Interviewer: What is the target?

Designer: It is a SUKH-3 immunity protein from an Actinomycetes toxin-antitoxin system, or possibly one domain of it. The site combines a helix near its N-terminus with neighboring loops.

Interviewer: The target sequence is: MTETVGRELVARLHRVAVEFVLPDGLRVEDAVVLAEDLVAAGFTGSATVEVASLERGAIRSDAEHPIREMLAEYGIRVPVPTDADDEYRLLLTAFGYWNLPLHFFEGPFYVRIPAWEDQGPLDRTLVTLLDRRDHETSPDARLSVEDEMRTAVRALVPAV

The starting binder, an 88-residue minibinder, is: SLLIPDDLDADDPEDVEFFLNHLQFQMVFAPDPVKDPEFRESVKEKLKDPKFREKVKEKIKNNKRLQEFLAEILGDDPEFPGDFVPAR

The predicted pose of the binder on its target:
Amino acid sequence: MTETVGRELVARLHRVAVEFVLPDGLRVEDAVVLAEDLVAAGFTGSATVEVASLERGAIRSDAEHPIREMLAEYGIRVPVPTDADDEYRLLLTAFGYWNLPLHFFEGPFYVRIPAWEDQGPLDRTLVTLLDRRDHETSPDARLSVEDEMRTAVRALVPAV
Amino acid sequence: SLLIPDDLDADDPEDVEFFLNHLQFQMVFAPDPVKDPEFRESVKEKLKDPKFREKVKEKIKNNKRLQEFLAEILGDDPEFPGDFVPAR
């Protein structure tokens, strides 16, 4: 009997939840494969079984509810943003407080930050830091810029 | 709820990062992780290892929100007196 979700499955649950938050980021097939592997490991909650039964090609609108319910079986509640500003704050919160790699957030940051006409101090800081990181060739220097970005977010965006 | 694995190695930087990433994930995605007794116990069990605890303390020394979260998880447990308590 397996009572603890293994590290690899935990990391995949994290990824699905983060992808769920990202605009157009949820990959339904990844969630289905994850559900299949969770069932194989002995985690047979009804929503997990339902997600494992989805077509790998199911469209997001048909899969969102079962995937959200599967995540809930593991104590994961994905916030539902109410508008574009709320969605952006959620992305900033996720980036600043999850300590996940920046590449999960690069697309949304590059799309959202340049598109806003009246940028605040945090947005200007993030644009500057992203530009600096993109011109860094040292892996250590790139990681240092990423840490500065997280520090700026944590200083200016309260945790949800 | 997802628990802290008991096999994280204090000498493996990726394992310390996993611990921190998982805590931060719980802060955002879990409904009320500080009131989940199994999760709290899994965190406490890992922090009983003084080497692991010191690596975590160093990694989060400038992260007040994460310090506050761990302080709530640990509560008034005498095994962890004053650990992760923010200055204010």

How do we know what a mutation does?

Designer: Nothing here is measured: the structures are predicted, and each effect on binding is a computed judgment of the modelled interface. Each design is compared with the parent sequence, the best so far.

Interviewer: What does N21E do, in the binder's first helix?

Designer: The model finds it about as likely to bind. Asparagine only grazes target W98 and N99, and glutamate only grazes H14 and W98. Binder E17 loses its hydrogen bond to target N99, apparently at little cost. The parent sequence stays.

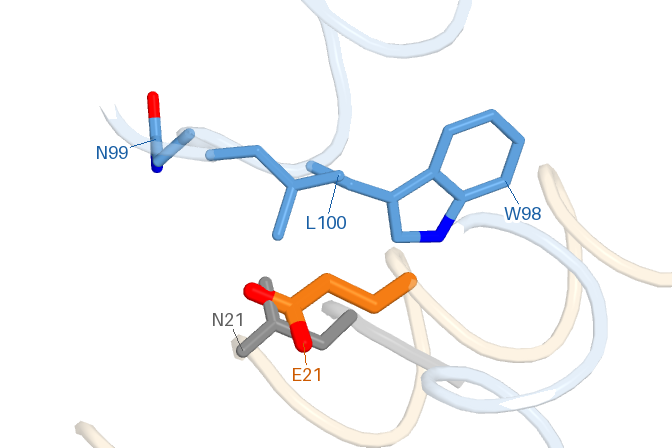
N21E beside target W98, N99 and L100, with the old side chain gray, the new one orange and target residues blue. Here and below, any dashes link polar atoms that lie close in one sampled model; the text counts only contacts that most of the models share.

Interviewer: And L2W, in the N-terminal loop?

Designer: It is far less likely to bind, by the model. Leucine nestles against target V5, V10, L13, Y74 and I76, a hydrophobic pocket. Tryptophan yields no reliable pose, perhaps because it is too bulky.

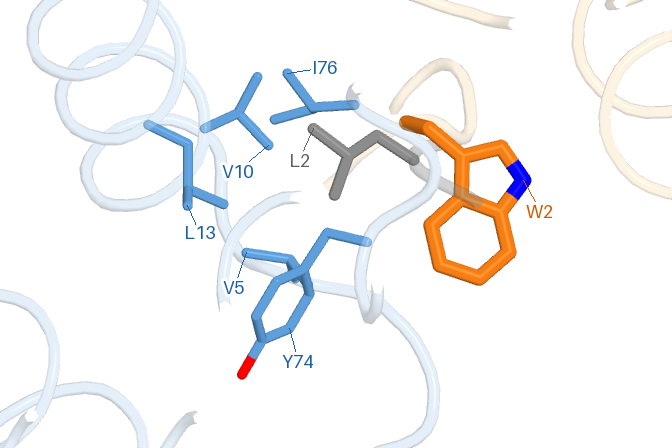
L2W overlaid on the parent pose, with target V5, V10, L13, Y74 and I76.

Interviewer: What about L2N?

Designer: Predicted binding becomes much less likely, and the model cannot place the binder with confidence. Asparagine is close to leucine in size, but its polar amide probably suits those greasy surroundings poorly.

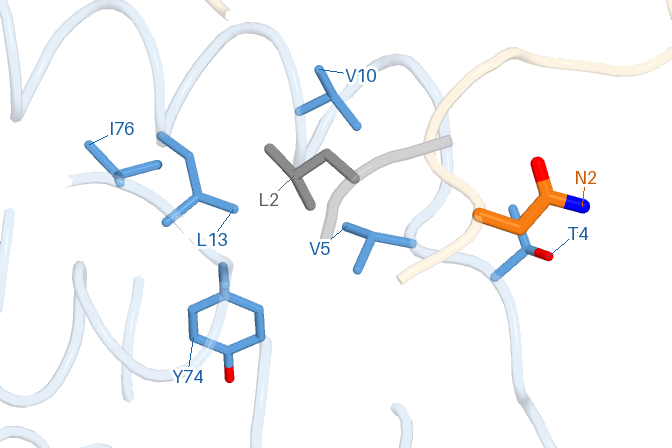
L2N overlaid on the parent pose, with target V5, V10, L13, Y74 and I76.

Interviewer: And L2Q?

Designer: The model rates it less likely to bind, though the drop is smaller. Glutamine's extra methylene might replace a little of leucine's packing, but the pose is too uncertain to tell.

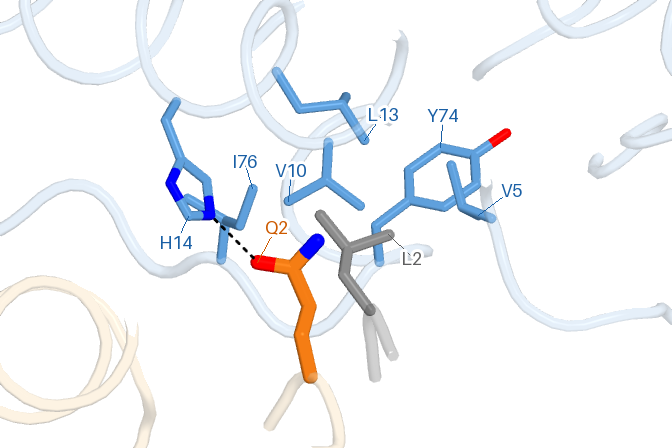
L2Q among target V5, V10, L13, Y74 and I76.

Interviewer: What happens with F29D, in the first helix?

Designer: That design is far less likely to bind, by the model, and has no dependable pose. Phenylalanine lies against target A17, V21, I76 and V78, while its backbone hydrogen-bonds to that of target R77. Aspartate would put a charge on this nonpolar patch, which is presumably costly.

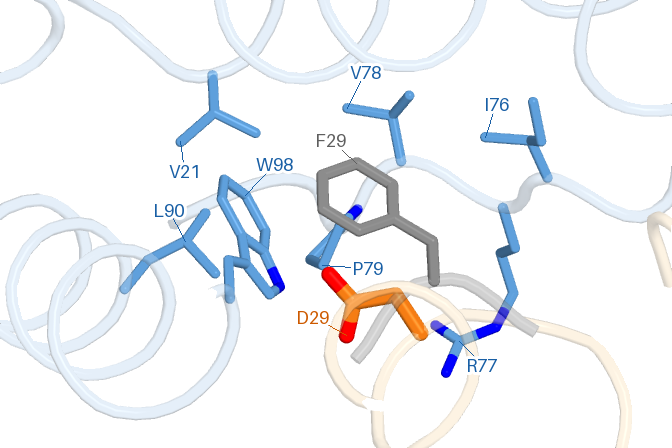
F29D overlaid on the parent pose, near target V21, I76, R77 and V78.

Interviewer: How does H22K fare in the same helix?

Designer: By the model, binding is much less likely. The binder's histidine both stacks against target H14 and hydrogen-bonds to it. A flexible, charged lysine probably cannot reproduce that fit, though no trustworthy pose emerges to show it.

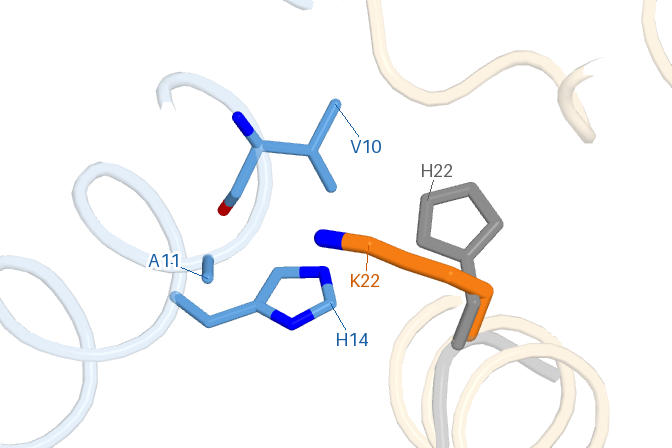
H22K overlaid on the parent pose, with target V10, A11 and H14.

Interviewer: What about F18Y+F29D+R65I?

Designer: The combination is far less likely to bind in the prediction, with its pose unresolved. In the parent sequence, F18 rests on target R7 and V10, and R65, in the fourth helix, on target Y97. F29D alone causes a large drop, so the other mutations cannot be judged.

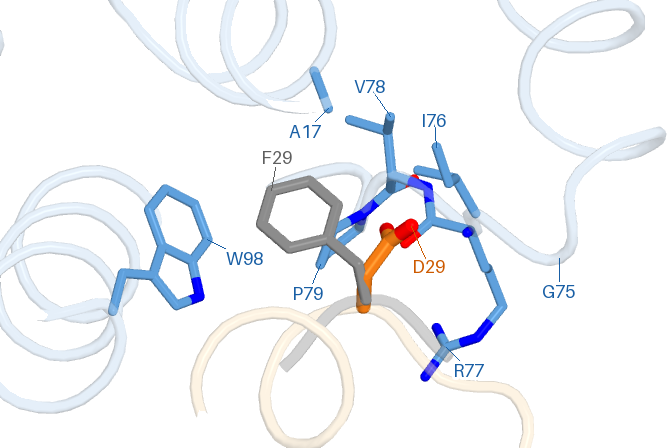
F29D from the combined design, overlaid on the parent pose, near target A17, I76, R77 and V78.

Interviewer: Back in the N-terminal loop, what does L2F do?

Designer: The model makes it far less likely to bind and settles on no pose. Phenylalanine is hydrophobic, so greasiness alone seems insufficient. With both aromatics and both amides faring worse, the pocket appears to need leucine's shape as well as its nonpolar character.

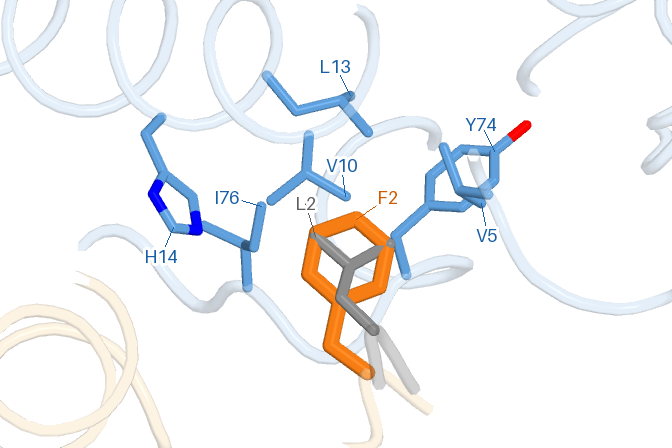
L2F among target V5, V10, L13, Y74 and I76.

Interviewer: And Q24L, in the first helix?

Designer: It is more likely to bind, by the model, and becomes the parent sequence. Glutamine touches target Y97, W98 and N99 and hydrogen-bonds to the N99 backbone; leucine keeps only Y97. Elsewhere, binder L8 now meets target R7, binder F18 meets target H14, and binder M27 meets target V160. That added packing may outweigh the lost bond.

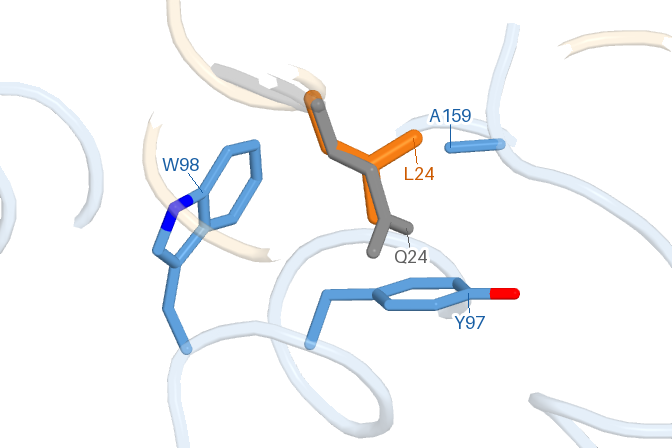
Q24L near target Y97, W98 and A159, with the old binder overlaid on the new pose.

Interviewer: What comes of D7E+D9S+E17D?

Designer: Binding is more likely, by the model, so all three carry forward. In the loop, binder D7 only brushes target R7, whereas the longer glutamate lies against it and hydrogen-bonds to its backbone. Binder E14 also gains a backbone hydrogen bond with target R7, while binder M27 leaves target V160. Neither S9 nor the helical D17 holds a steady target contact. The tighter grip on R7 is a plausible cause, but no mutation is tested alone.

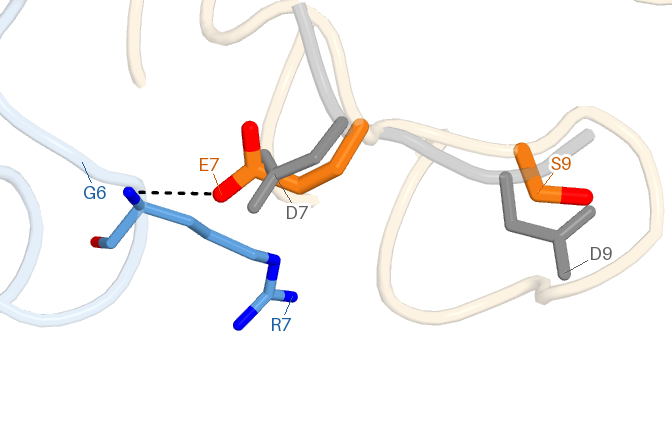
D7E and D9S beside target G6 and R7.

Interviewer: How about F25L, in the first helix?

Designer: The model judges it much less likely to bind. Phenylalanine spans target H14, A17, I76 and W98; the smaller leucine reaches only H14 and W98. Target H14 also loses its packing with binder F18 and its hydrogen bond with binder H22, gaining one with binder Q26 instead. The ring seems to fill the site and steady its neighbors.

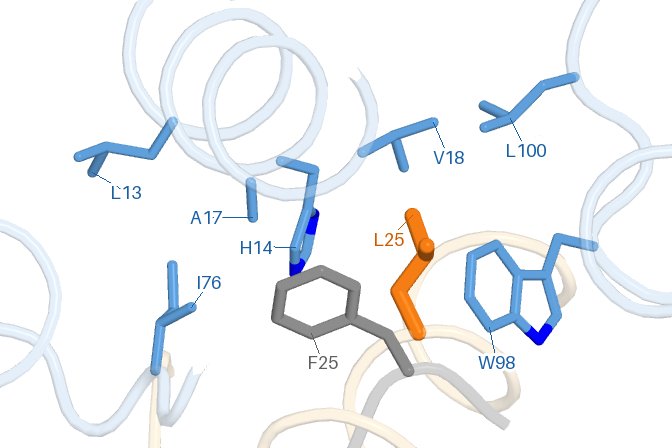
F25L with target H14, A17, I76 and W98.

Interviewer: What does P5D do in the N-terminal loop?

Designer: It leaves the design far less likely to bind, by the model. Proline sits on target R7, whereas aspartate moves to target T4 and pairs backbones with V5. The binder's tip gains backbone bonds to target M1 and E3, but binder L2 loses target Y74 and binder E7 loses its hold on target R7. Proline's rigidity probably keeps the loop in a better register.

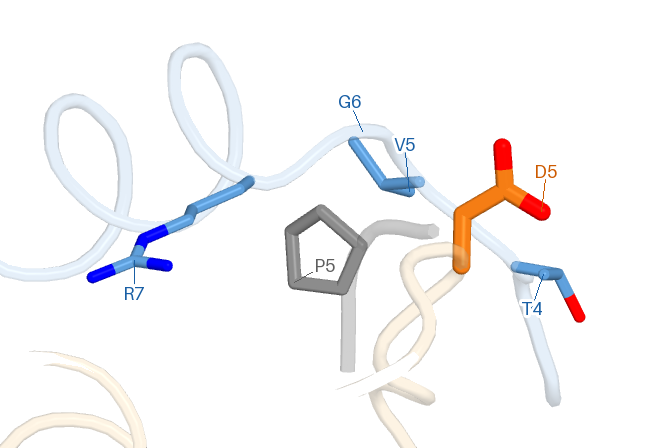
P5D beside target T4, V5, G6 and R7.

Interviewer: And L3P, in that same loop?

Designer: This design is more likely to bind, by the model, and is the new parent sequence. Both side chains rest on target T4. The pose shifts and binder P5 gains target G6, while binder L2, L24 and F29 lose target I76, Y97 and V78, respectively. The contacts don't explain the gain; proline may stiffen the loop in a useful shape.

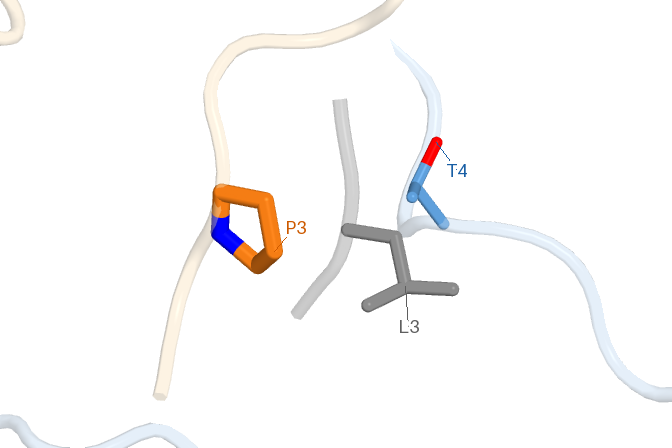
L3P beside target T4.

Interviewer: What about I4L+D6S+N21F?

Designer: The predicted likelihood of binding is essentially unchanged, so the parent sequence stays. In the loop, position 4 has no lasting contact either way, and serine loses aspartate's faint touch on target T4. F21 settles against target H14 and L100, and in the shifted pose binder L2 and F29 regain target I76 and V78. The extra packing brings no evident net benefit.

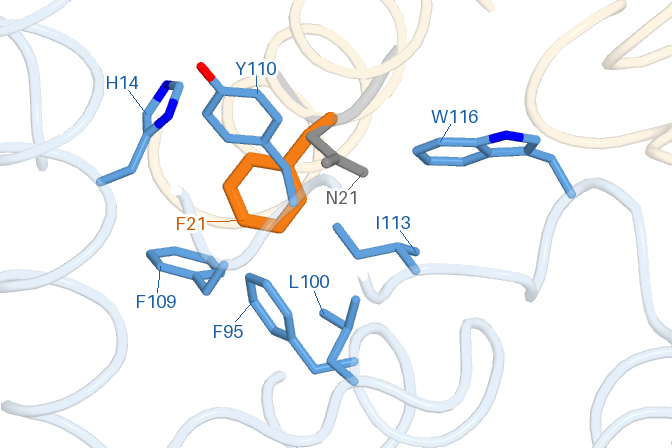
N21F near target H14, F95 and L100, with the old binder overlaid on the new pose.

Interviewer: And D6N by itself?

Designer: It is about equally likely to bind, by the model, and is not kept. The pose moves, but asparagine, like aspartate, only skims target T4, so the charge seems unimportant here.

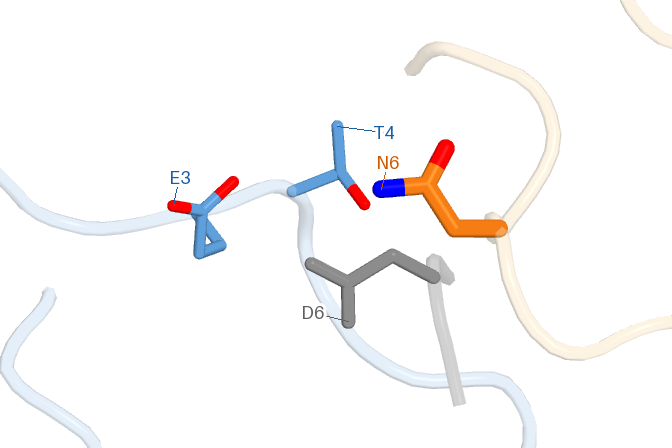
D6N near target E3 and T4.

Interviewer: What happens with P3I+L20K+H22L?

Designer: The model finds it far less likely to bind. Binder I3 still rests on target T4, and K20 makes a glancing contact with target N99 where leucine had no steady one. L22 touches target H14 but cannot form histidine's hydrogen bond. As the pose shifts, binder L2 gains target I76 and a backbone bond with Y74 but loses L13, and binder P5 leaves target G6 and R7. Losing the proline or the histidine could each matter, but their effects aren't separated.

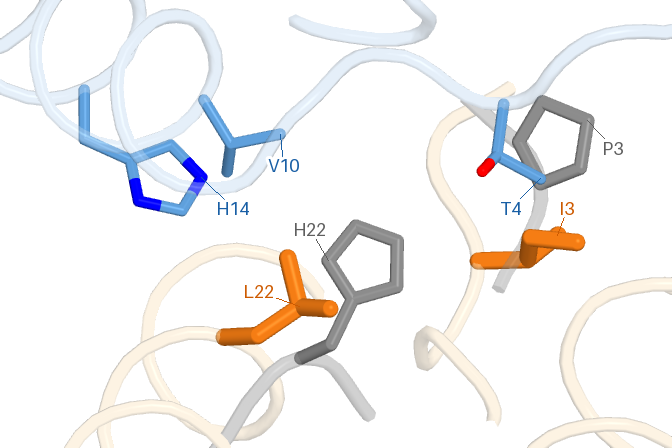
H22L and P3I with target T4, V10 and H14.

Interviewer: Which design is best overall?

Designer: The one with L3P+D7E+D9S+E17D+Q24L. By the model, it is far more likely to bind than the start, and its interface is confidently predicted. Its sequence is: SLPIPDELSADDPEDVDFFLNHLLFQMVFAPDPVKDPEFRESVKEKLKDPKFREKVKEKIKNNKRLQEFLAEILGDDPEFPGDFVPAR

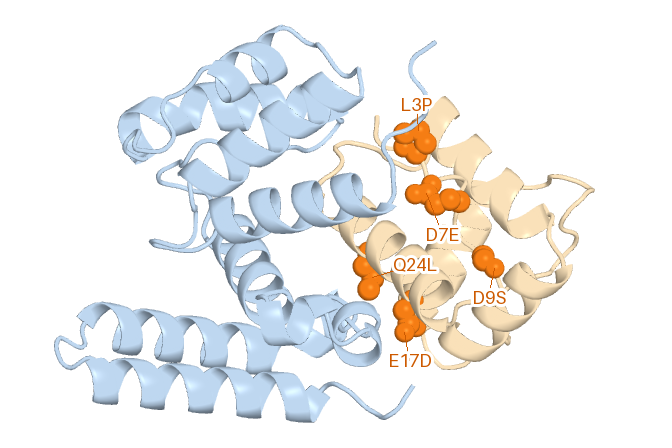
The final complex, with the target pale blue, the binder pale orange and side chains that differ from the start as orange spheres.

Interviewer: So what does this target want from a binder?

Designer: The predictions favor well-fitted hydrophobic anchors: leucine at binder position 2 against target V5, V10, L13 and Y74, and phenylalanines at 25 and 29 over the patch around target A17 and I76. They favor histidine at 22, hydrogen-bonded to target H14, and prolines at 3 and 5 along the target's N-terminal loop. Target R7 is embraced by binder E7, L8 and F18, with a salt bridge from D15. Leucine is preferred to glutamine at 24, while 6 and 21 appear tolerant.

The predictions argue against aromatics or amides at binder position 2, aspartate at 5 or 29, lysine at 22, and shrinking 25 to leucine. Extra contacts seem a poor trade when they loosen the hold on target R7 or H14.